# Fitting a minibinder to YceD

A valine on a loop of YceD, the large ribosomal RNA subunit accumulation protein from Sulfuricystis, is the landmark of this site. Both long helices of the starting design, a 94-residue minibinder, rest against it.

Target sequence: MRQIAGIAIDSLAFAREGRHLVGQLAVNALPRLADLLANDAGVLACDVSGGRNEAGKLYLRLKVTGELHLICSRCLEAMPLPLAIDSQVLLVPPGAPWPDEALEDDSADAVEALGEQLVAELVEDELLLALPVAPRHDACGLPGGERNESARSPFAVLAKLK

Starting binder: QKYYEEEIEKLYEMFEEIEEALEEFMEEMKEEFSSGPKFNRKFRRKLIDLKIMLLKLFMPFIKAFRRGELDEEEFEEFKEEFEELEKKIKKLLR

Backbone model:
């Protein structure tokens, strides 16, 4: 599997040519996520493709799958978070107006097209958008299950972590 | 250490309130995004910036909370930054 960290693409050329990059990205190569992680082991599978829609607009499609290990905001233990991201972003050519209120562009999700776009940064942006701010297990209990006594101190609950 | 316990619990409650508000906001924005052109063109960048700010505040807070290592100045700094982020989130919801 190809290593994606450090790979840069010319976004517009990539999209015009309908190019396709499939590889993996080490979790420890994601600096903006590092503080969120219980550990930085593992890799994410990444599939980046370029294309053009019926209106002729150039897009990148980013698919990211794998698993992260986050800190649960309720029990504070490590929790696995499976990922299945599939998103598209519009490429804004250099010198073109950014879609904003003043321009009335109807683009919903856009990035500036760079001649040297780090693929890892695009993936990291998608991860930041997809991740919950305070991740929690679907179901978790505090150690000891002492719901009424847990009102004494949040630190008392945290001190019981292994 | 009584003040410490009460003030930490208040911060935890404020964090949960911000989390709920952000989850509601994110759901509203996903609906607008799916509906097409209503989505603000720079909204993506603003959301990424806000999530980074929340995560950078949240992780040091959890670590200090877990260890019981907040001094009074650090505790007040967390409160002020948390309240400022709450204002930003409410502004985004308008």

All structures and effects described here are computed predictions, with nothing measured. Each design mutates the best binder so far, called the incumbent, and is compared with it. Mutated residues always belong to the binder, and the residues they contact belong to the target.

## The Val133 loop and its flanks

The first design changes Glu23 to Asp in helix 1, and Leu54 to Pro and Phe58 to Glu in helix 2. Glu23 has no steady contact, while Leu54 rests on the target's Val133 and Phe58 on Ala134. Do these mutations help or hurt?

They hurt, the prediction says, and the binder has no reliable placement. Proline tends to break helices and glutamate is a poor partner for a nonpolar patch, so either could be responsible.

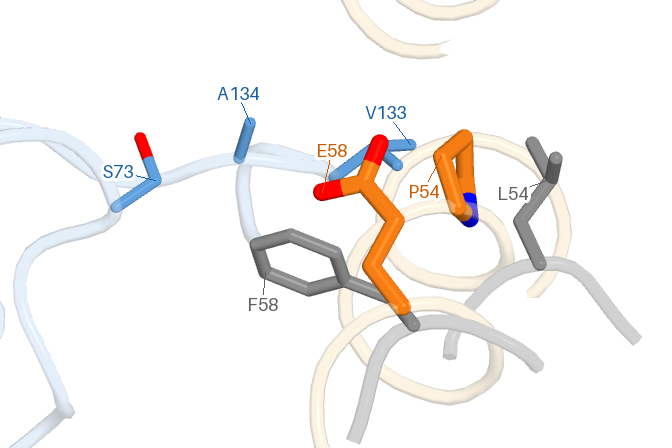
Phe58 to Glu and Leu54 to Pro near the target's Ser73, Val133 and Ala134, with old side chains gray, new ones orange and target residues blue. In every panel, a dashed line is a polar contact in that particular model; the text follows the consensus of the predictions, so the two can differ.

Consider Glu16 to Asp in helix 1, with Phe33 to Ile in the following loop. Glu16 only grazes Arg74, and Phe33 has no regular partner. Does this undermine what the incumbent does well?

No, it builds on it with a large predicted gain, and this design becomes the incumbent. In a shifted pose, Asp16 forms a salt bridge with Arg136 and Ile33 lies against Leu90. The binder's Tyr12, already hydrogen-bonded to the backbone of the target's Ser73, adds a bond to that serine and packs against Ala134 and Arg136. The shorter acid may suit the arginine's position, though neither mutation is tested alone.

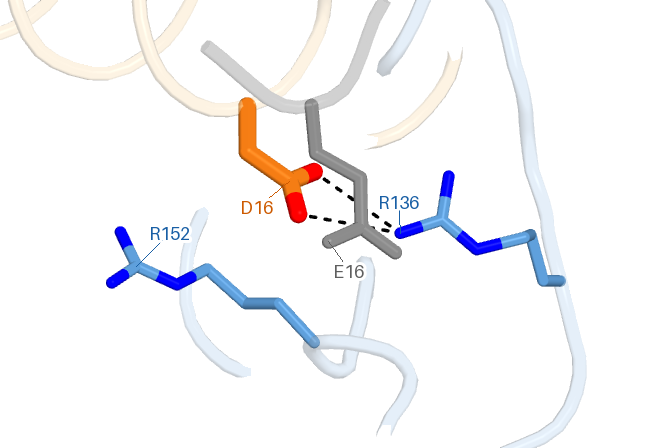
Glu16 to Asp beside the target's Arg136 and Arg152.

## Along the helix bearing Leu129

Take Ile48 to Thr in helix 2, with Leu92 to Thr in helix 3. Ile48 covers Asp125, Leu128 and Leu129, whereas Leu92 makes no lasting contact. Does the target get a stronger partner?

No, it is predicted to get a much weaker one, with no dependable pose. A hydroxyl at position 48 probably sits poorly against the leucines, although the mutation at 92 could also unsettle the binder's fold.

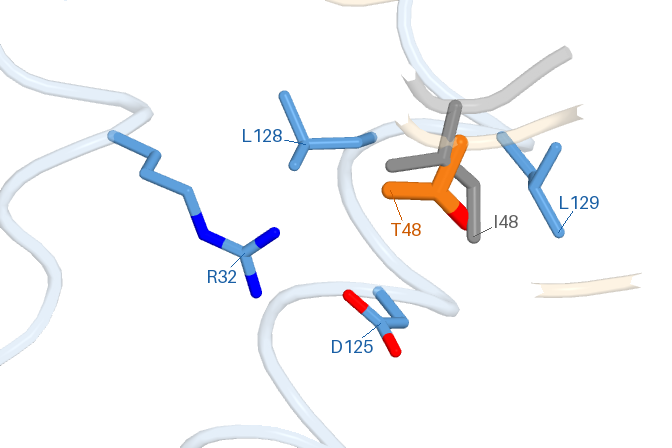
Ile48 to Thr among the target's Arg32, Asp125, Leu128 and Leu129.

Another design pairs Tyr12 to Leu with Arg44 to Tyr. Tyr12, in helix 1, bonds to Ser73 and leans on Ala134 and Arg136. Arg44, in helix 2, forms a salt bridge with Glu126 and touches Leu129. Is that a help or a hindrance?

It is a severe hindrance in the model, which cannot place the binder with confidence. Leucine lacks the hydroxyl and tyrosine lacks the positive charge, so each helix plausibly loses a polar anchor.

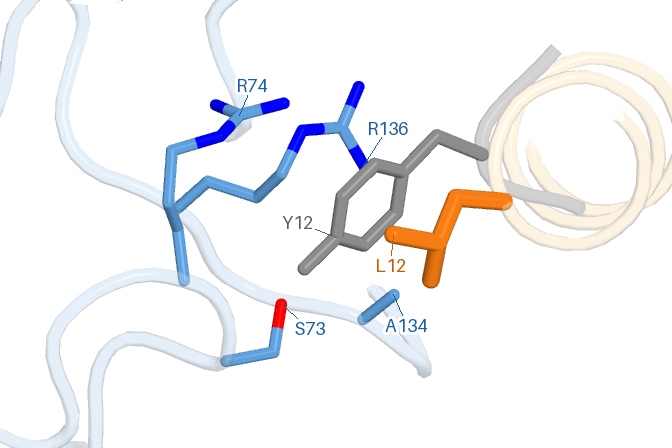
Tyr12 to Leu near the target's Ser73, Arg74, Ala134 and Arg136.

Suppose helix 1 takes Glu5 to Arg, Met26 to Arg and Lys30 to Arg. Glu5 brushes Leu142, and the other two have no stable contacts. Does this erode the incumbent's strengths?

Yes, the predicted interface is worse, and the binder adopts a different pose. Arg26 and Arg30 both form salt bridges with Asp109. Arg26 also meets Leu129, Arg30 meets Asp106 and Ser107, and Arg5 rests on Leu142. These attractive contacts do not explain the loss, but they may come at the price of a better arrangement.

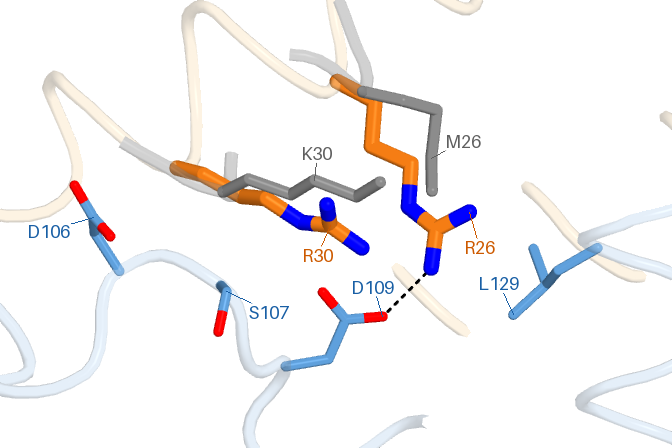
Lys30 to Arg and Met26 to Arg with the target's Asp106, Ser107, Asp109 and Leu129.

Now come Ser34 to Gly in the loop, and Arg41 to Pro and Ile48 to Val in helix 2. Ser34 has no consistent partner, Arg41 lies on Val92, and Ile48 covers Asp125, Leu128 and Leu129. Is this a stronger partner for YceD?

Yes, it is predicted to be stronger, and it takes over as the incumbent. Gly34 skims Asn53 and Lys57, Pro41 keeps Val92, and Val48 keeps Asp125 and Leu129. As the pose shifts, the binder's Tyr4 reaches the target's Phe155, Lys30 bonds to the backbone of Asp86, and Lys56 pairs with Asp35, though other contacts with Asp35 and Leu128 lapse.

Proline is easier to accommodate near the start of a helix, and valine keeps position 48 nonpolar. With a more flexible loop, they may let the binder settle better, but the credit cannot be divided.

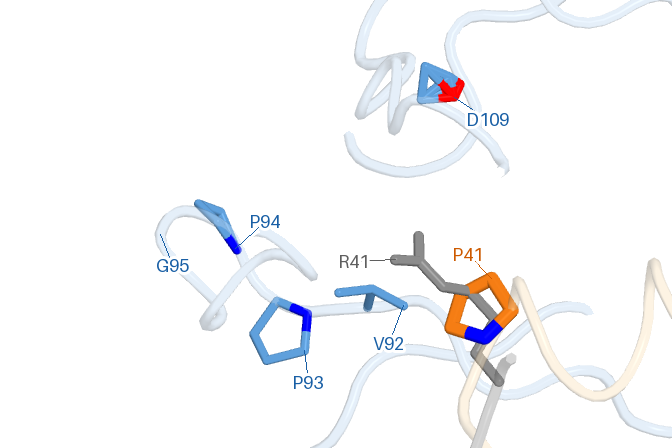
Arg41 to Pro beside the target's Val92, Pro93, Pro94, Gly95 and Asp109.

## Around Ile71 and Ser73

This design combines Met26 to Arg in helix 1 with Met59 to Lys and Arg66 to Lys in helix 2. Met26 has no firm contact, and Met59 rests on Ile71. Arg66 bonds to the backbone of Ser73 and Arg74, despite the latter's like charge, and packs against Leu76, Leu142 and Pro143. Does the combination help or hurt?

It hurts, by the prediction. Arg26 finds Leu129, and Lys59 keeps Ile71 while bonding to the backbone of Asp35, but Lys66 retains only Pro143. The pose moves, costing the binder's Tyr12 a bond to Ser73. Lysine probably cannot match the spread of hydrogen bonds that arginine's broad tip offers.

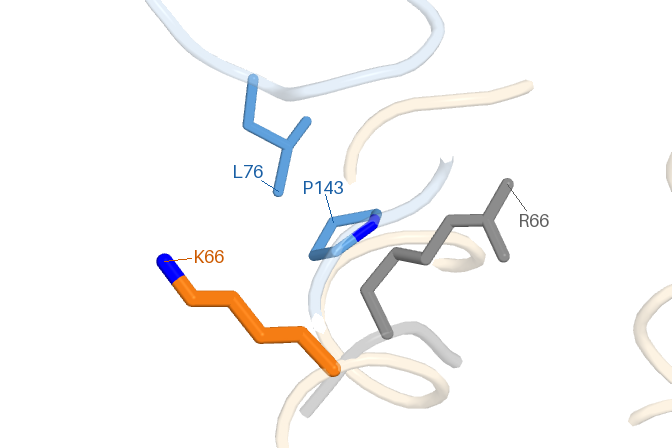
Arg66 to Lys near the target's Leu76 and Pro143.

Try Phe15 to Leu and Leu22 to Ile in helix 1, plus Met59 to His. Phe15 covers Val133 and Ala134, Leu22 just reaches Leu129, and Met59 sits on Ile71. Do these undercut the incumbent?

No, the design is predicted to keep pace, and the incumbent stays. Leu15 holds only Val133, and Ile22 still skims Leu129. His59 meets Leu36 and Pro135 and bonds to the backbone of Val133. The binder's Glu19 gains contact with Val133 while Lys56 loses its bridge to Asp35, so gains and losses may cancel.

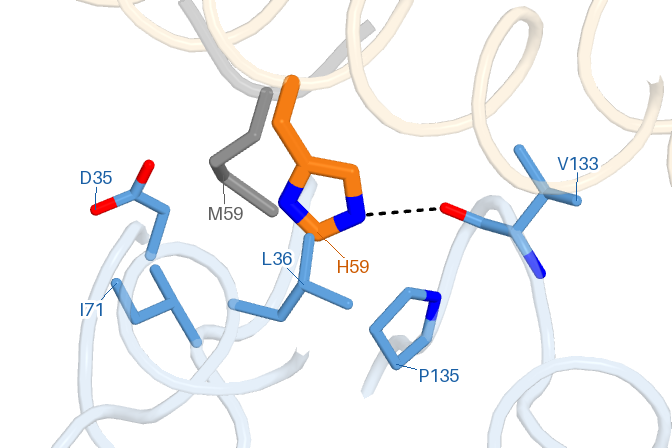
Met59 to His among the target's Asp35, Leu36, Ile71, Val133 and Pro135.

Here the mutations are Tyr12 to Val, Phe15 to Ile and Val48 to Glu. Tyr12 links Ser73, Ala134 and Arg136, Phe15 covers Val133 and Ala134, and Val48 lies on Asp125 and Leu129. Would the target find this a stronger partner?

No, the model makes it a weaker one. In an adjusted pose, Val12 hardly reaches Arg136, Ile15 keeps only Val133, and Glu48 keeps only Leu129. The smaller side chains probably leave Ala134 less well covered, and the new acid may be repelled by Asp125.

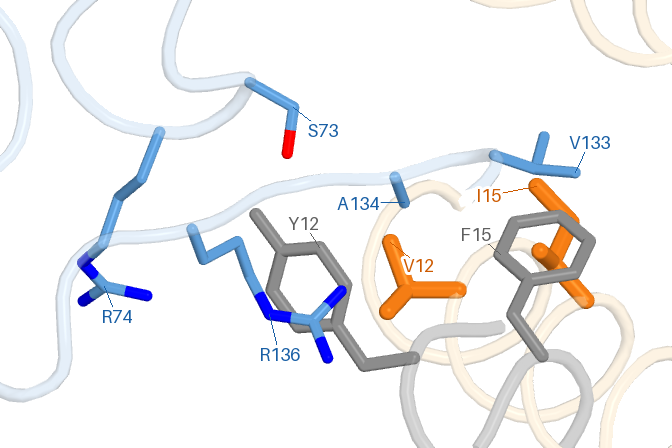
Tyr12 to Val and Phe15 to Ile with the target's Ser73, Arg74, Val133, Ala134 and Arg136.

## The rim and the central groove

Lys30 to Glu comes with two loop mutations, Leu70 to Met and Asp71 to Glu. Lys30 bonds to the backbone of Asp86, Leu70 has no steady partner, and Asp71 grazes Leu158. Do they help or hurt?

They do neither, as the predicted result is about the same, and the incumbent stays. Glu30 merely brushes Gln88, and neither loop residue holds on to the target. The bond to Asp86 therefore seems dispensable.

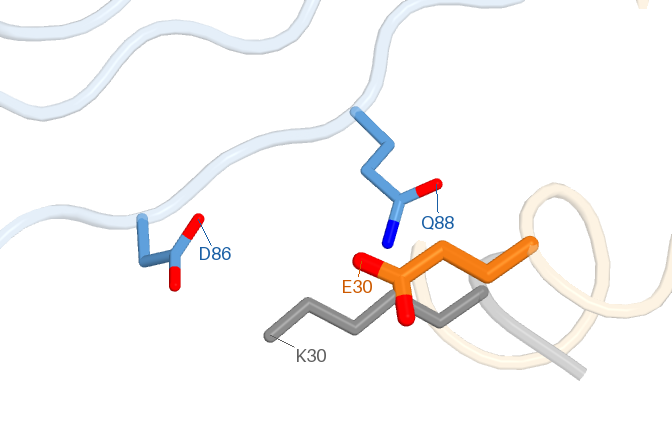
Lys30 to Glu beside the target's Asp86 and Gln88.

Consider Tyr12 to Leu and Lys30 to Arg, with Phe43 to Met in helix 2. Tyr12 holds Ser73, Ala134 and Arg136, Lys30 bonds to Asp86, and Phe43 has no regular contact. Does this undermine the existing fit?

Yes, and the predicted damage is large. Leu12 touches Ser73 and Arg136 without hydrogen bonding, Arg30 bridges to Asp109, and Met43 remains unengaged. The binder shifts, parting its Tyr4 from Phe155 and its Lys56 from Asp35. The missing tyrosine hydroxyl is a likely cause, though Arg30 may contribute.

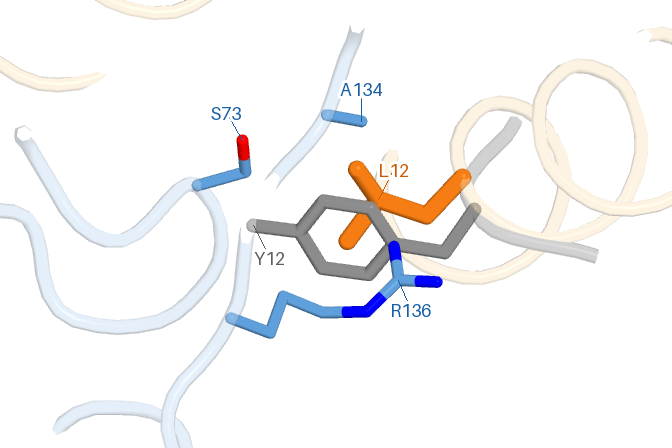
Tyr12 to Leu against the target's Ser73, Ala134 and Arg136.

Another design has Tyr4 to Leu in helix 1, and Lys51 to Trp and Leu55 to Val in helix 2. Tyr4 rests on Phe155, and Leu55 on Leu36, Leu128 and Val133. Lys51 lies along Val133 and bonds to the backbone of Leu128, Leu129 and Leu131. Does YceD gain a stronger partner?

No, a far weaker one is predicted. The pose shifts, Leu4 loses touch, and Val55 keeps only Leu36. Trp51 packs against Leu128, Pro132 and Val133 but makes none of the backbone bonds. Carbonyls at the end of a helix welcome a lysine's positive tip, and extra bulk is probably a poor replacement.

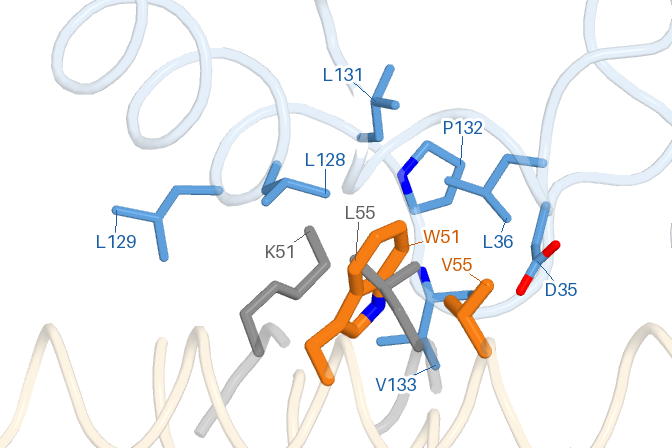
Lys51 to Trp and Leu55 to Val among the target's Asp35, Leu36, Leu128, Leu129, Leu131, Pro132 and Val133.

Take Glu5 to Arg with Lys38 to Phe in the loop. Glu5 only skims Leu142, and Lys38 has no lasting partner. Is the pair helpful or harmful?

It is very harmful in the prediction. Phe38 settles on Gln88, and Arg5 brushes Leu142, Pro143 and Gly145. The larger change may lie elsewhere: as the binder moves, its Tyr12 loses a bond to Ser73 and leaves Ala134 for Arg74.

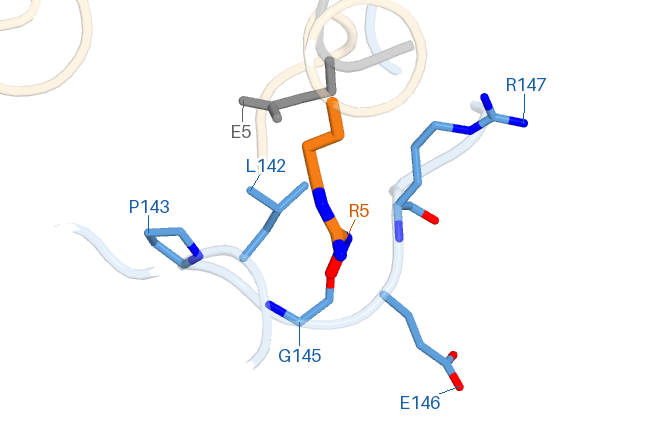
Glu5 to Arg near the target's Leu142, Pro143, Gly145, Glu146 and Arg147.

Suppose Tyr12 to Leu, Phe58 to Ala and Arg66 to Lys arrive together. All three old residues contact Ser73. Tyr12 also covers Ala134 and Arg136, Phe58 covers Val133 and Ala134, and Arg66 reaches Arg74, Leu76, Leu142 and Pro143. Does this weaken what the incumbent offers?

Yes, the modelled interface is much worse. In a shifted pose, Leu12 keeps only Arg136, Ala58 scarcely meets Val133, and Lys66 keeps Leu76 and a backbone bond to Arg74. None still holds Ser73, which probably loosens this whole region.

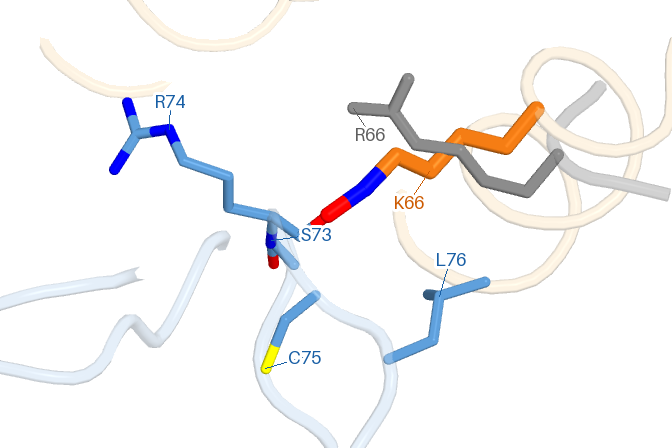
Arg66 to Lys beside the target's Ser73, Arg74, Cys75 and Leu76.

Now pair Glu5 to Arg with Lys30 to Arg. Glu5 lightly touches Leu142, and Lys30 bonds to the backbone of Asp86. Does this make a stronger partner?

No, it is expected to make a far weaker one. Arg5 grazes Pro143 and Gly144, and Arg30 has no steady contact. The binder moves, its Tyr4 leaves Phe155, and its Tyr12 again gives up Ala134 and a bond to Ser73. Every design with arginine at either position loses ground and changes pose, suggesting that even rim mutations can displace central contacts.

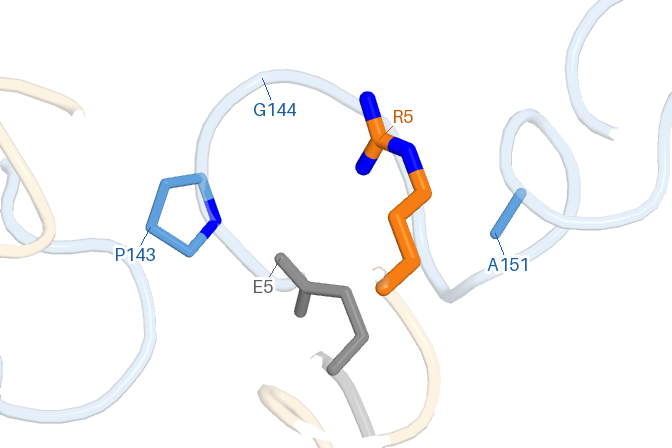
Glu5 to Arg near the target's Pro143, Gly144 and Ala151.

In helix 2, consider Lys51 to Tyr, Ile52 to Leu and Met59 to Leu. Lys51 bonds to the backbone of Leu128, Leu129 and Leu131 and touches Val133. Ile52 rests on Leu128, and Met59 on Ile71. Do these help or hurt?

They hurt badly in the model, and the binder sits differently. Tyr51 packs against Leu128 and Val133 without the backbone bonds, Leu52 touches Arg32 and Leu128, and Leu59 only skims Asp35 and Ile71. As with tryptophan, a ring at 51 seems unable to replace lysine, though neither is tested alone.

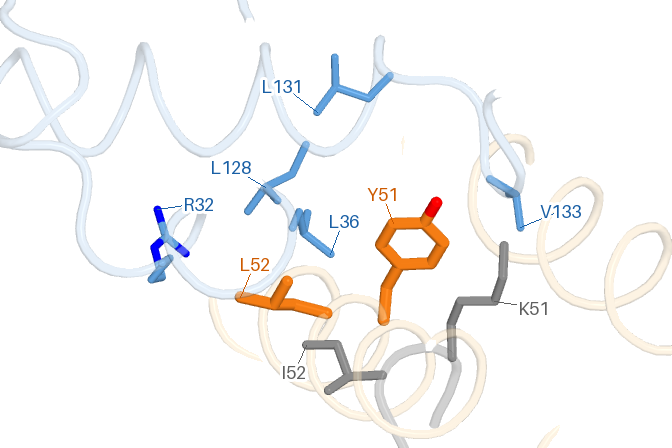
Lys51 to Tyr and Ile52 to Leu among the target's Arg32, Leu36, Leu128, Leu131 and Val133.

## What YceD wants from a binder

The best design carries Glu16 to Asp, Phe33 to Ile, Ser34 to Gly, Arg41 to Pro and Ile48 to Val. It is predicted to be far better than the start, with a confidently modelled interface.

Its sequence: QKYYEEEIEKLYEMFDEIEEALEEFMEEMKEEIGSGPKFNPKFRRKLVDLKIMLLKLFMPFIKAFRRGELDEEEFEEFKEEFEELEKKIKKLLR

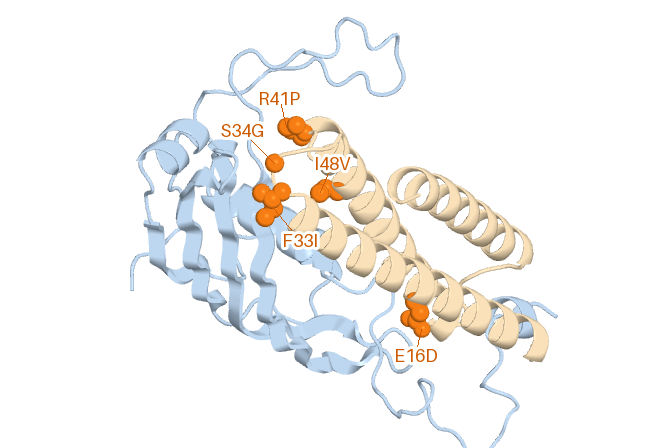
The final complex, with the target pale blue, the binder pale orange and side chains that differ from the start as orange spheres.

The predictions favor a nonpolar center, with the binder's Phe15, Leu54, Leu55 and Phe58 around the target's Val133, and Val48 and Ile52 on Leu129 and Leu128. They also favor well-placed polar anchors: Lys51 on the backbone at the end of the target's helix, Tyr12 and Arg66 at Ser73, Asp16 facing Arg136, and Arg44 facing Glu126. There appears to be room for leucine at 15, histidine at 59 and glutamate at 30.

Since the mutations come in groups, each preference is an inference. The predictions argue against aliphatic residues at 12, rings at 51, polar residues at 48, proline at 54, small or acidic residues at 58, lysine at 66, and arginine at 5, 26 or 30. Above all, they favor keeping the central contacts in place over adding new ones at the rim.